How does a binder grip a helical surface where greasy side chains lie among negative charges? It has to cover leucine, valine, methionine and phenylalanine while leaving the neighbouring glutamates in water or giving them polar partners. That is the problem posed to a nanobody by this site on the Ras GTPase-activating-like protein IQGAP1.

Target sequence: MCCLFELLGLAAVTRINAAIRMGNSEKTMAEMMNPEAQLPEVYAFAADLYQKELATLQQQSHDGNLTHLELSVAVEMFSSVALINRALDSGDVSTVWKQ

Starting nanobody: QVQLVESGGGSVQPGESLRLSCQASGRIISLFAVAWYRQAPGKQRELVARISILGRAAYGDSAWGRFTISRDNTRNTVYLQMTSLNVEDTAVYYCNGLGLSGGPGRRFLTYWGRGTQVTVSS

Folding the sequences together gives this model.
Amino acid sequence: MCCLFELLGLAAVTRINAAIRMGNSEKTMAEMMNPEAQLPEVYAFAADLYQKELATLQQQSHDGNLTHLELSVAVEMFSSVALINRALDSGDVSTVWKQ
Amino acid sequence: QVQLVESGGGSVQPGESLRLSCQASGRIISLFAVAWYRQAPGKQRELVARISILGRAAYGDSAWGRFTISRDNTRNTVYLQMTSLNVEDTAVYYCNGLGLSGGPGRRFLTYWGRGTQVTVSS
Repeated sequence: MCCLFELLGLAAVTRINAAIRMGNSEKTMAEMMNPEAQLPEVYAFAADLYQKELATLQQQSHDGNLTHLELSVAVEMFSSVALINRALDSGDVSTVWKQ
Repeated sequence: QVQLVESGGGSVQPGESLRLSCQASGRIISLFAVAWYRQAPGKQRELVARISILGRAAYGDSAWGRFTISRDNTRNTVYLQMTSLNVEDTAVYYCNGLGLSGGPGRRFLTYWGRGTQVTVSS
């Protein structure tokens, strides 16, 4: 039986996929940051990275939609890349070890 | 080509426990989000549990409160600890790994193990 959190998560995934498809990085970020999406931490400074890479993955999907699991895996990886890139740019290597 | 290998299946009586293991060739389990699925005869494959690359677990309805998924990357293993087993848990259990390719042309990489039989009977 679907619980309220599963229903909210399914709707959030639908909105995320729609935003990615439109190419609107600001809306994609807003939808991914929505707690109902139940995704790993998302960093606003990397909005272009998420939009570019998620659009590429979405284009390869069977029906043009990424699943919640696929979004979770991708976001977790891209967030790690984003933190590493920021740490390398700033010269602060302490954040890299947390990845 | 990555291979996932399950182990730890077997025959047990109701109420007993089993721990399943999933290992990846090349000792690269840390690169994958891992899920356990099961399929009983005549039924569709269903999600039992999943664990993210960073260790966040989630459970299907059949596993709630009885099963625990965990990962130990130093041992190259994801575990499914099953307790309070009953006859409805009889199935083939499959390990599934989901990761991302490196380099240009990013894509999802999906691999399945061959499965391990779990049988619960008195």

Every structure here is computed, and every verdict on binding comes from a prediction about the interface, with nothing measured. Numbering runs sequentially along each chain, without an antibody scheme.

The nanobody starts with two binding loops engaged. CDR3 lays L98, L100 and F108 against the target's helices and pairs R106 with target E53, while CDR2 hydrogen-bonds to target H68 and E76. All substitutions are in the binder, and each variant is compared with the baseline, the best design so far.

## Variant 1: F108L

Does F108L, in CDR3, represent an improvement in binding?

Prediction: No, a large regression.

The binder's F108 rests against target L57, E70 and A74. With leucine, the nanobody has no reliable modelled position. Leucine is also hydrophobic, so the ring's size or flat shape probably matters.

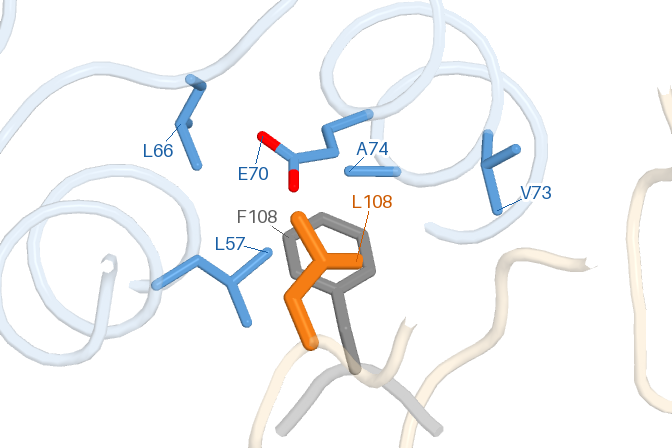
F108L beside target L57, L66, E70, V73 and A74, with the old side chain gray, the new one orange and target residues blue. Each close-up shows one of several predicted models, with close polar atoms joined by dashes; the discussion ignores those that don't recur across predictions.

## Variant 2: I53Y, R56L, R106Q, F108Y

What affinity change is expected from I53Y and R56L in CDR2, with R106Q and F108Y in CDR3?

Prediction: A large decrease.

No convincing complex emerges. Glutamine cannot keep the salt bridge to target E53, and tyrosine adds a hydroxyl to the ring lying against target L57, E70 and A74. Either might hurt, but so might the CDR2 substitutions.

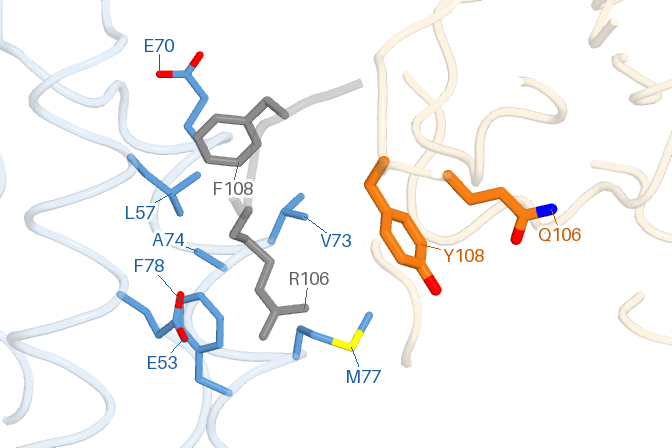
F108Y and R106Q, laid onto the baseline's pose, near target E53, L57, E70, A74 and F78.

## Variant 3: I53T, L54K, L100F, R106K

Should we expect I53T, L54K, L100F and R106K to leave binding intact, or change it?

Prediction: Change it, much for the worse.

In the baseline, binder I53 and L54 hold target E76 through their backbone, and binder L100 nestles among target L57, A74, M77 and F78. The variant cannot be placed with confidence. Phenylalanine may crowd that patch, though four substitutions leave the cause open.

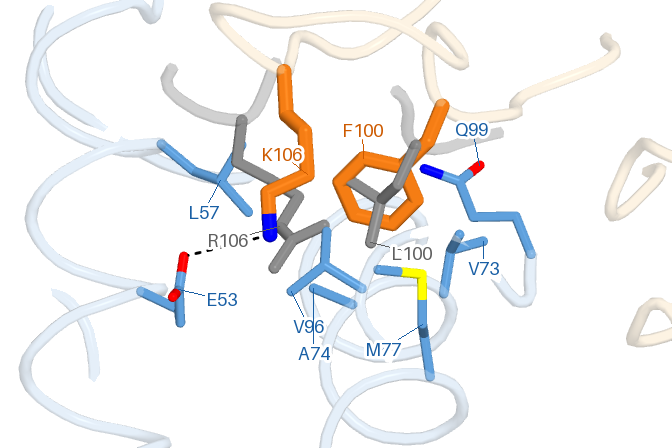
L100F and R106K, with target residues including E53, L57, V73, A74 and M77.

## Variant 4: L54Y

Does L54Y, in CDR2, disrupt association with the target?

Prediction: Yes, association is weakened.

Tyrosine keeps both the backbone hydrogen bond and the packing that leucine has with target E76. The contacts therefore do not explain the loss, and the starting design remains the baseline.

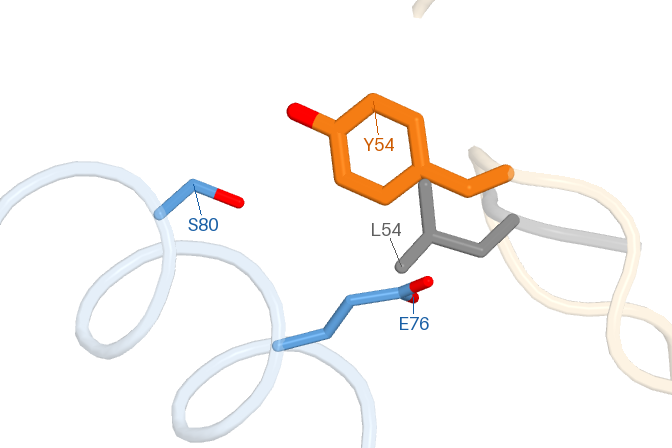
L54Y beside target E76 and S80.

## Variant 5: R106I

Does R106I, in CDR3, make this nanobody a weaker binder?

Prediction: No, a stronger one.

Arginine forms a salt bridge with target E53 and leans on F78. Isoleucine gives up the bridge, keeps the F78 contact and the backbone hydrogen bond to target Q60, and adds packing against T56 and L57. An exposed ion pair competes with water, so covering nonpolar surface may be worth more here. R106I joins the baseline.

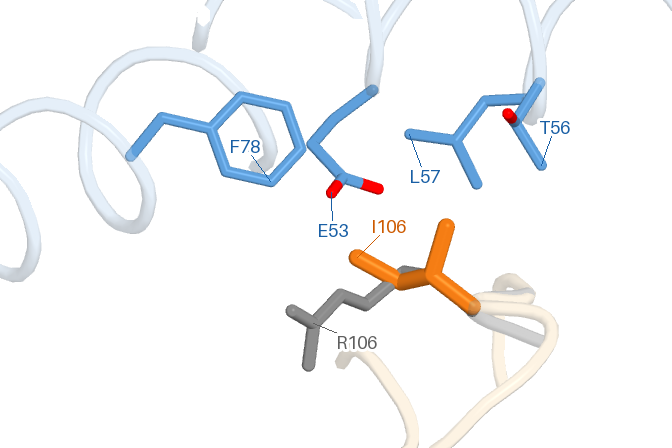
R106I among target E53, T56, L57 and F78.

## Variant 6: L98F

Is there any binding benefit from L98F, in CDR3?

Prediction: Yes, a benefit.

Both side chains lie against target L69, E70 and V73, but the broader ring plausibly covers them more fully. The gain comes even though binder R50 loses its hydrogen bond to target H68. L98F is carried forward.

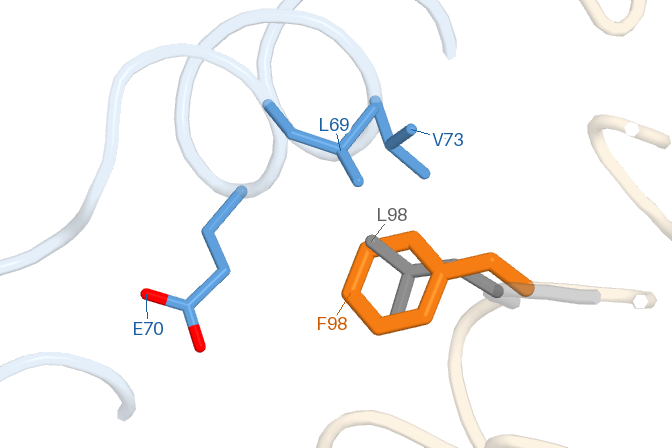
L98F beside target L69, E70 and V73.

## Variant 7: L31D

Does L31D, in CDR1, improve binding?

Prediction: No; binding is about the same.

Leucine has no lasting target contact here, and aspartate only grazes target M77. A charge at the rim can probably stay in water at little cost. The baseline keeps leucine.

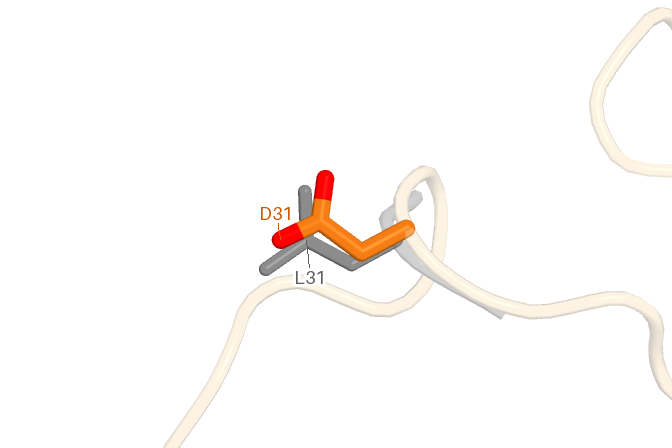
L31D, with no target residue close enough to be drawn.

## Variant 8: I53L, P104G, L109V

What is the expected affinity change for I53L in CDR2, with P104G and L109V in CDR3?

Prediction: An increase.

Binder residue 53 keeps its backbone hydrogen bond to target E76 and, as leucine, also presses against E76 and M77. Binder positions 104 and 109 have no steady contact before or after. The new packing is a plausible cause, but a change in CDR3 flexibility could contribute. All three enter the baseline.

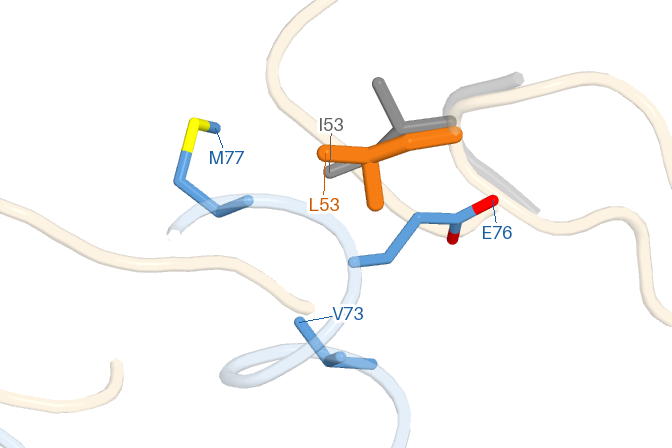
I53L beside target V73, E76 and M77.

## Variant 9: L31I

Should L31I, in CDR1, leave binding intact, or change it?

Prediction: Change it, greatly for the worse.

In this baseline, binder L31 just brushes target M77, yet its isomer leaves the binding arrangement uncertain. So faint a contact does not explain the result. Branching next to the backbone might disturb the loop.

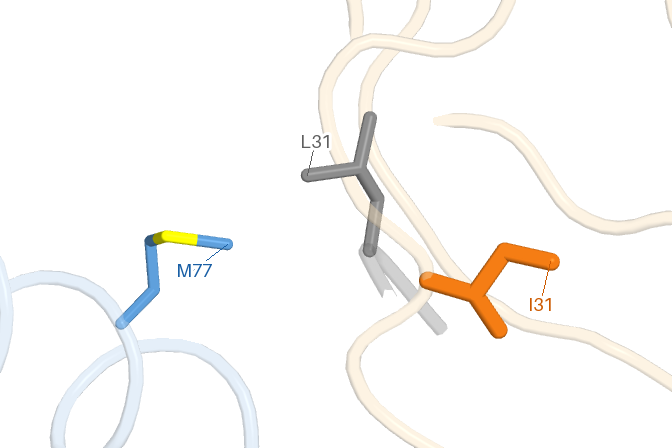
L31I, laid onto the baseline's pose, near target M77.

## Variant 10: L31D, G102S, I106G

Do L31D in CDR1 and G102S and I106G in CDR3 disrupt association?

Prediction: Yes, severely.

Glycine 106 only skims target T56, L57 and Q60, losing isoleucine's packing and backbone hydrogen bond. Binder L100 also loses contact with target A74. Contacts at binder 31 and 102 are unchanged, making I106G the leading suspect, although it is not tested alone.

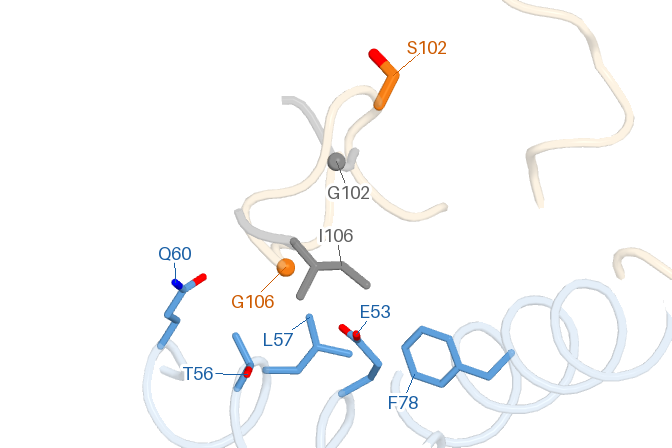
I106G and G102S, with target E53, T56, L57, Q60 and F78.

## Variant 11: L53W, F98M, F108W

Do L53W, F98M and F108W make the nanobody a weaker binder?

Prediction: Yes, far weaker.

Three side chains that pack against the target change together, and no dependable docking remains. Tryptophan may be too bulky beside target M77 or A74, and flexible methionine may cover L69 and V73 less well than a ring. Their effects cannot be separated.

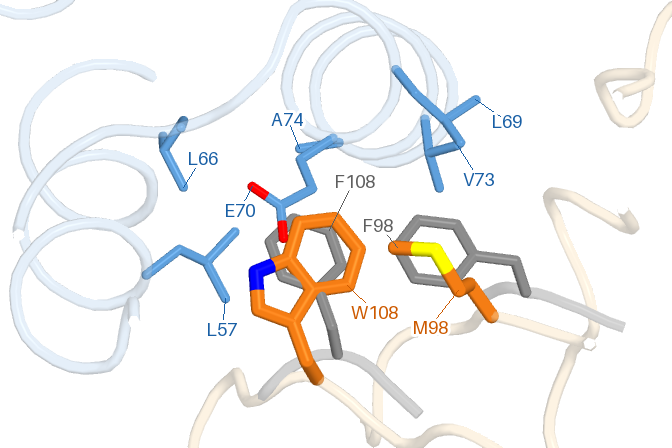
F108W and F98M, with target L57, L66, L69, E70, V73 and A74.

## Variant 12: S52V

Any binding benefit from S52V, in CDR2?

Prediction: None. It is a serious liability.

Serine hydrogen-bonds to target E76, whereas the valine variant finds no trustworthy fit. Valine removes the hydroxyl and puts nonpolar bulk beside a carboxylate, and either could account for the loss.

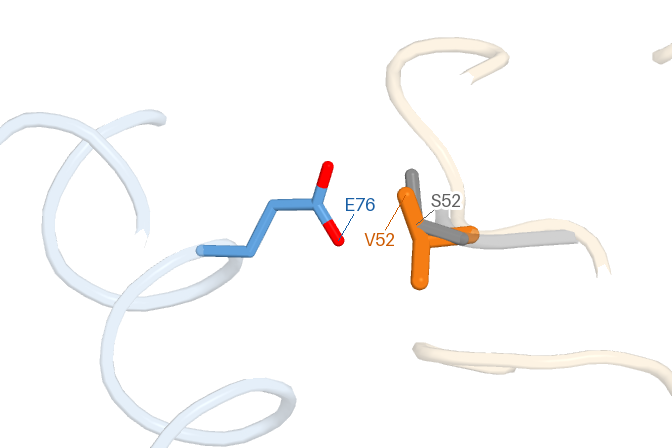
S52V, laid onto the baseline's pose, beside target E76.

## Variant 13: R50G

Is R50G, in CDR2, an improvement in binding?

Prediction: No, a large regression.

Binder R50 no longer hydrogen-bonds to target H68, but still lies against L69. With glycine, the complex is not confidently modelled. Arginine's long stem may provide useful packing, or glycine may loosen the base of the loop.

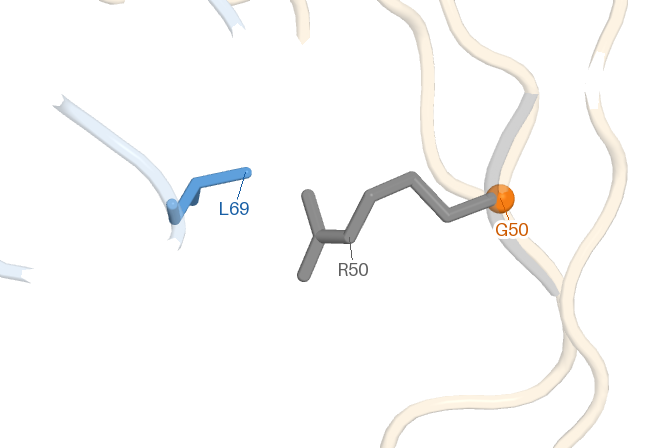
R50G, laid onto the baseline's pose, beside target L69.

## Variant 14: I106H

How is affinity expected to change with I106H, in CDR3?

Prediction: It decreases.

Histidine retains the backbone hydrogen bond to target Q60 but loses isoleucine's packing against T56, L57 and F78. Binder L100 also slips off target A74. This supports the inference that nonpolar packing at binder 106 adds something the backbone bond alone cannot.

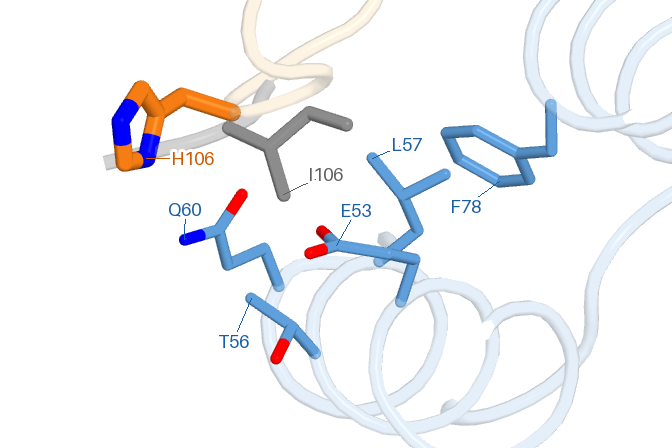
I106H among target E53, T56, L57, Q60 and F78.

## Variant 15: S52T, L53I, L100E, F108V

Should we expect binding to stay intact with S52T, L53I, L100E and F108V, or to change?

Prediction: To change, much for the worse.

The nanobody has no clear placement. Glutamate brings a charge where leucine meets target L57, M77 and F78, and valine is much smaller than the ring it replaces. Both look costly, though the CDR2 substitutions may share the blame.

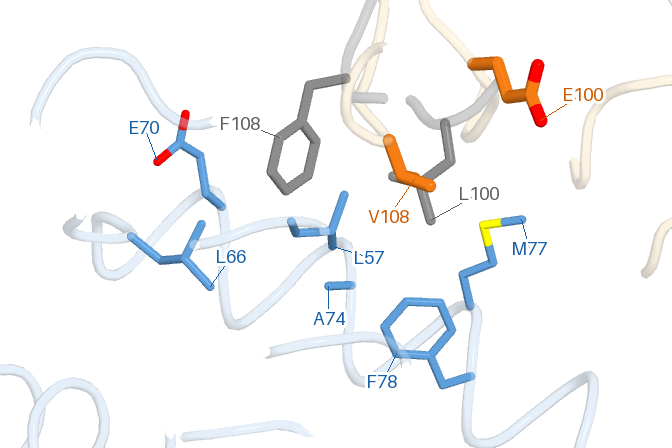
F108V and L100E, with target L57, L66, E70, A74, M77 and F78.

## Variant 16: S52L, I106Q, F108H

Is association disrupted by S52L, I106Q and F108H?

Prediction: Yes, heavily.

Leucine removes a hydroxyl that bonds to target E76, while two CDR3 side chains covering target L57 become more polar. No reliable complex results. The polarity seems mismatched in both regions, but no single substitution is isolated.

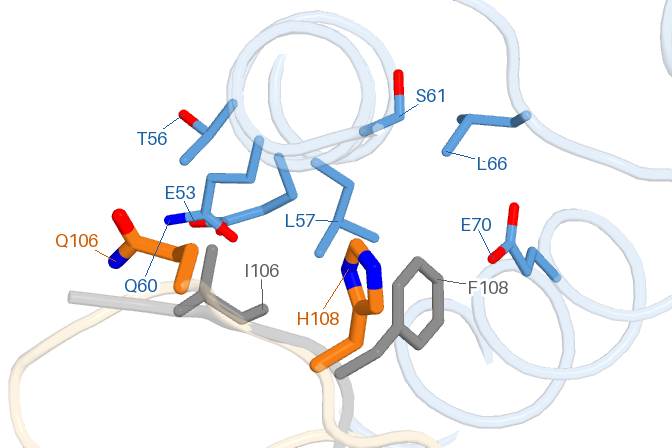
I106Q and F108H, with target residues including E53, T56, L57, Q60 and E70.

## Variant 17: L31D, L54S, G102S, T110E

Do L31D, L54S, G102S and T110E, spread over all three loops, make a weaker binder?

Prediction: No, a stronger one.

Binder S54 keeps the backbone hydrogen bond to target E76 and trades leucine's packing for a side-chain hydrogen bond. Binder D31 now settles against target M77, and binder L53 reaches target V73, although L100 loses target A74. Binder 102 and 110 still make no steady contact. A hydroxyl suits a carboxylate, but credit belongs to the group, and all four join the baseline.

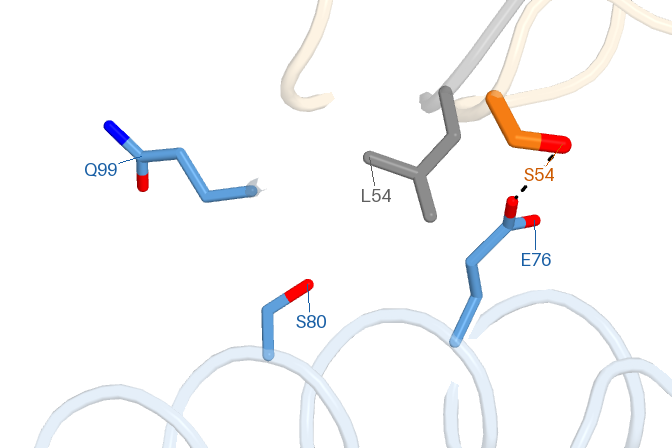
L54S with target E76, S80 and Q99.

## Variant 18: D31E, S54A, A58E

Any binding benefit from D31E in CDR1, with S54A and A58E in CDR2?

Prediction: No appreciable benefit or harm.

Alanine loses the side-chain hydrogen bond to target E76 and keeps the backbone one. Binder 31 eases from packing against target M77 to a glancing touch, and binder 58 stays out of steady contact. The serine hydroxyl thus seems dispensable, unless the other substitutions compensate. The baseline stands.

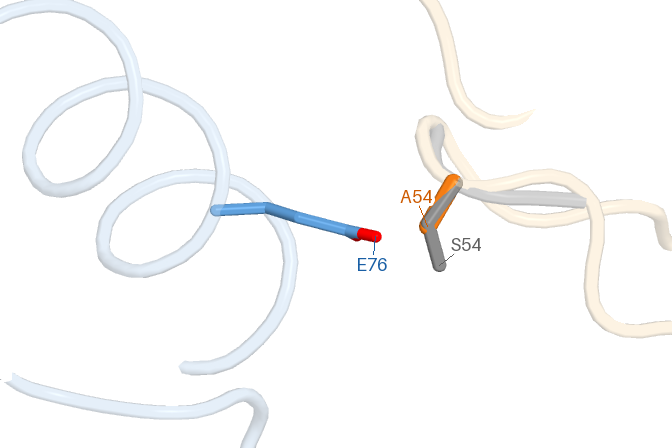
S54A beside target E76.

## Variant 19: G99S

Does G99S, in CDR3, represent an improvement in binding?

Prediction: No, a regression.

Glycine lightly touches target V73, and serine brushes both V73 and M77. Binder F108 gains packing against target L66, while binder D31 loses its packing against target M77. The added side chain may shift the fit unfavourably, though these mixed changes do not settle the cause. Glycine stays.

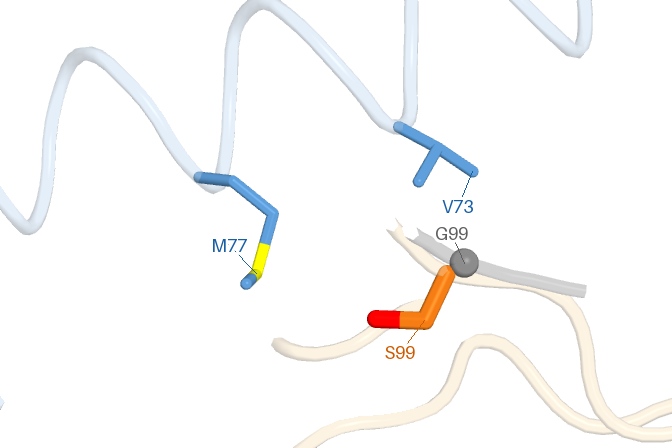
G99S beside target V73 and M77.

## What the target wants

The best design overall is variant 17, predicted to bind far better than the start. It carries L31D, I53L, L54S, L98F, G102S, P104G, R106I, L109V and T110E, and its interface is modelled with confidence.

Final sequence: QVQLVESGGGSVQPGESLRLSCQASGRIISDFAVAWYRQAPGKQRELVARISLSGRAAYGDSAWGRFTISRDNTRNTVYLQMTSLNVEDTAVYYCNGFGLSSGGGIRFVEYWGRGTQVTVSS

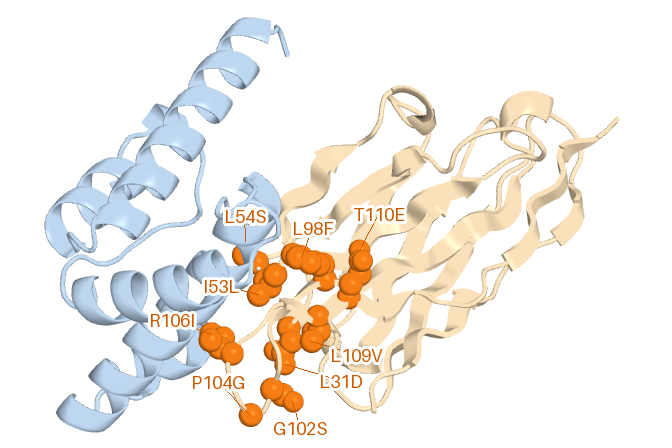
The whole final complex, with the target pale blue, the binder pale orange and side chains that differ from the start as orange spheres.

The predictions favour a hydrophobic CDR3 face. At binder 98, phenylalanine does better than leucine over target L69, E70 and V73, as it does at 108 over target L57, E70 and A74. At 106, isoleucine does better than arginine or histidine, covering target E53, T56, L57 and F78 while its backbone bonds to Q60. Binder L100 covers target L57, M77 and F78, and its replacements fare poorly, though they are tried only in combinations.

In CDR2, they favour keeping R50 against target L69 and serine at 52, even though that serine's hydrogen bond is not among the final contacts. Leucine at 53 covers target V73, E76 and M77, and a small residue at 54 offers its backbone to E76. In CDR1, D31 rests on target M77. The gains involving 31, 53 and 54 all come in groups, so those preferences are less certain.

The predictions argue against shrinking the ring at binder 108, giving up nonpolar packing at 106 or stripping the side chain from 50, and against isoleucine at 31, valine at 52, tyrosine at 54 and serine at 99. They favour closely fitted nonpolar side chains over the target's helices, with hydrogen-bond partners kept for its E76.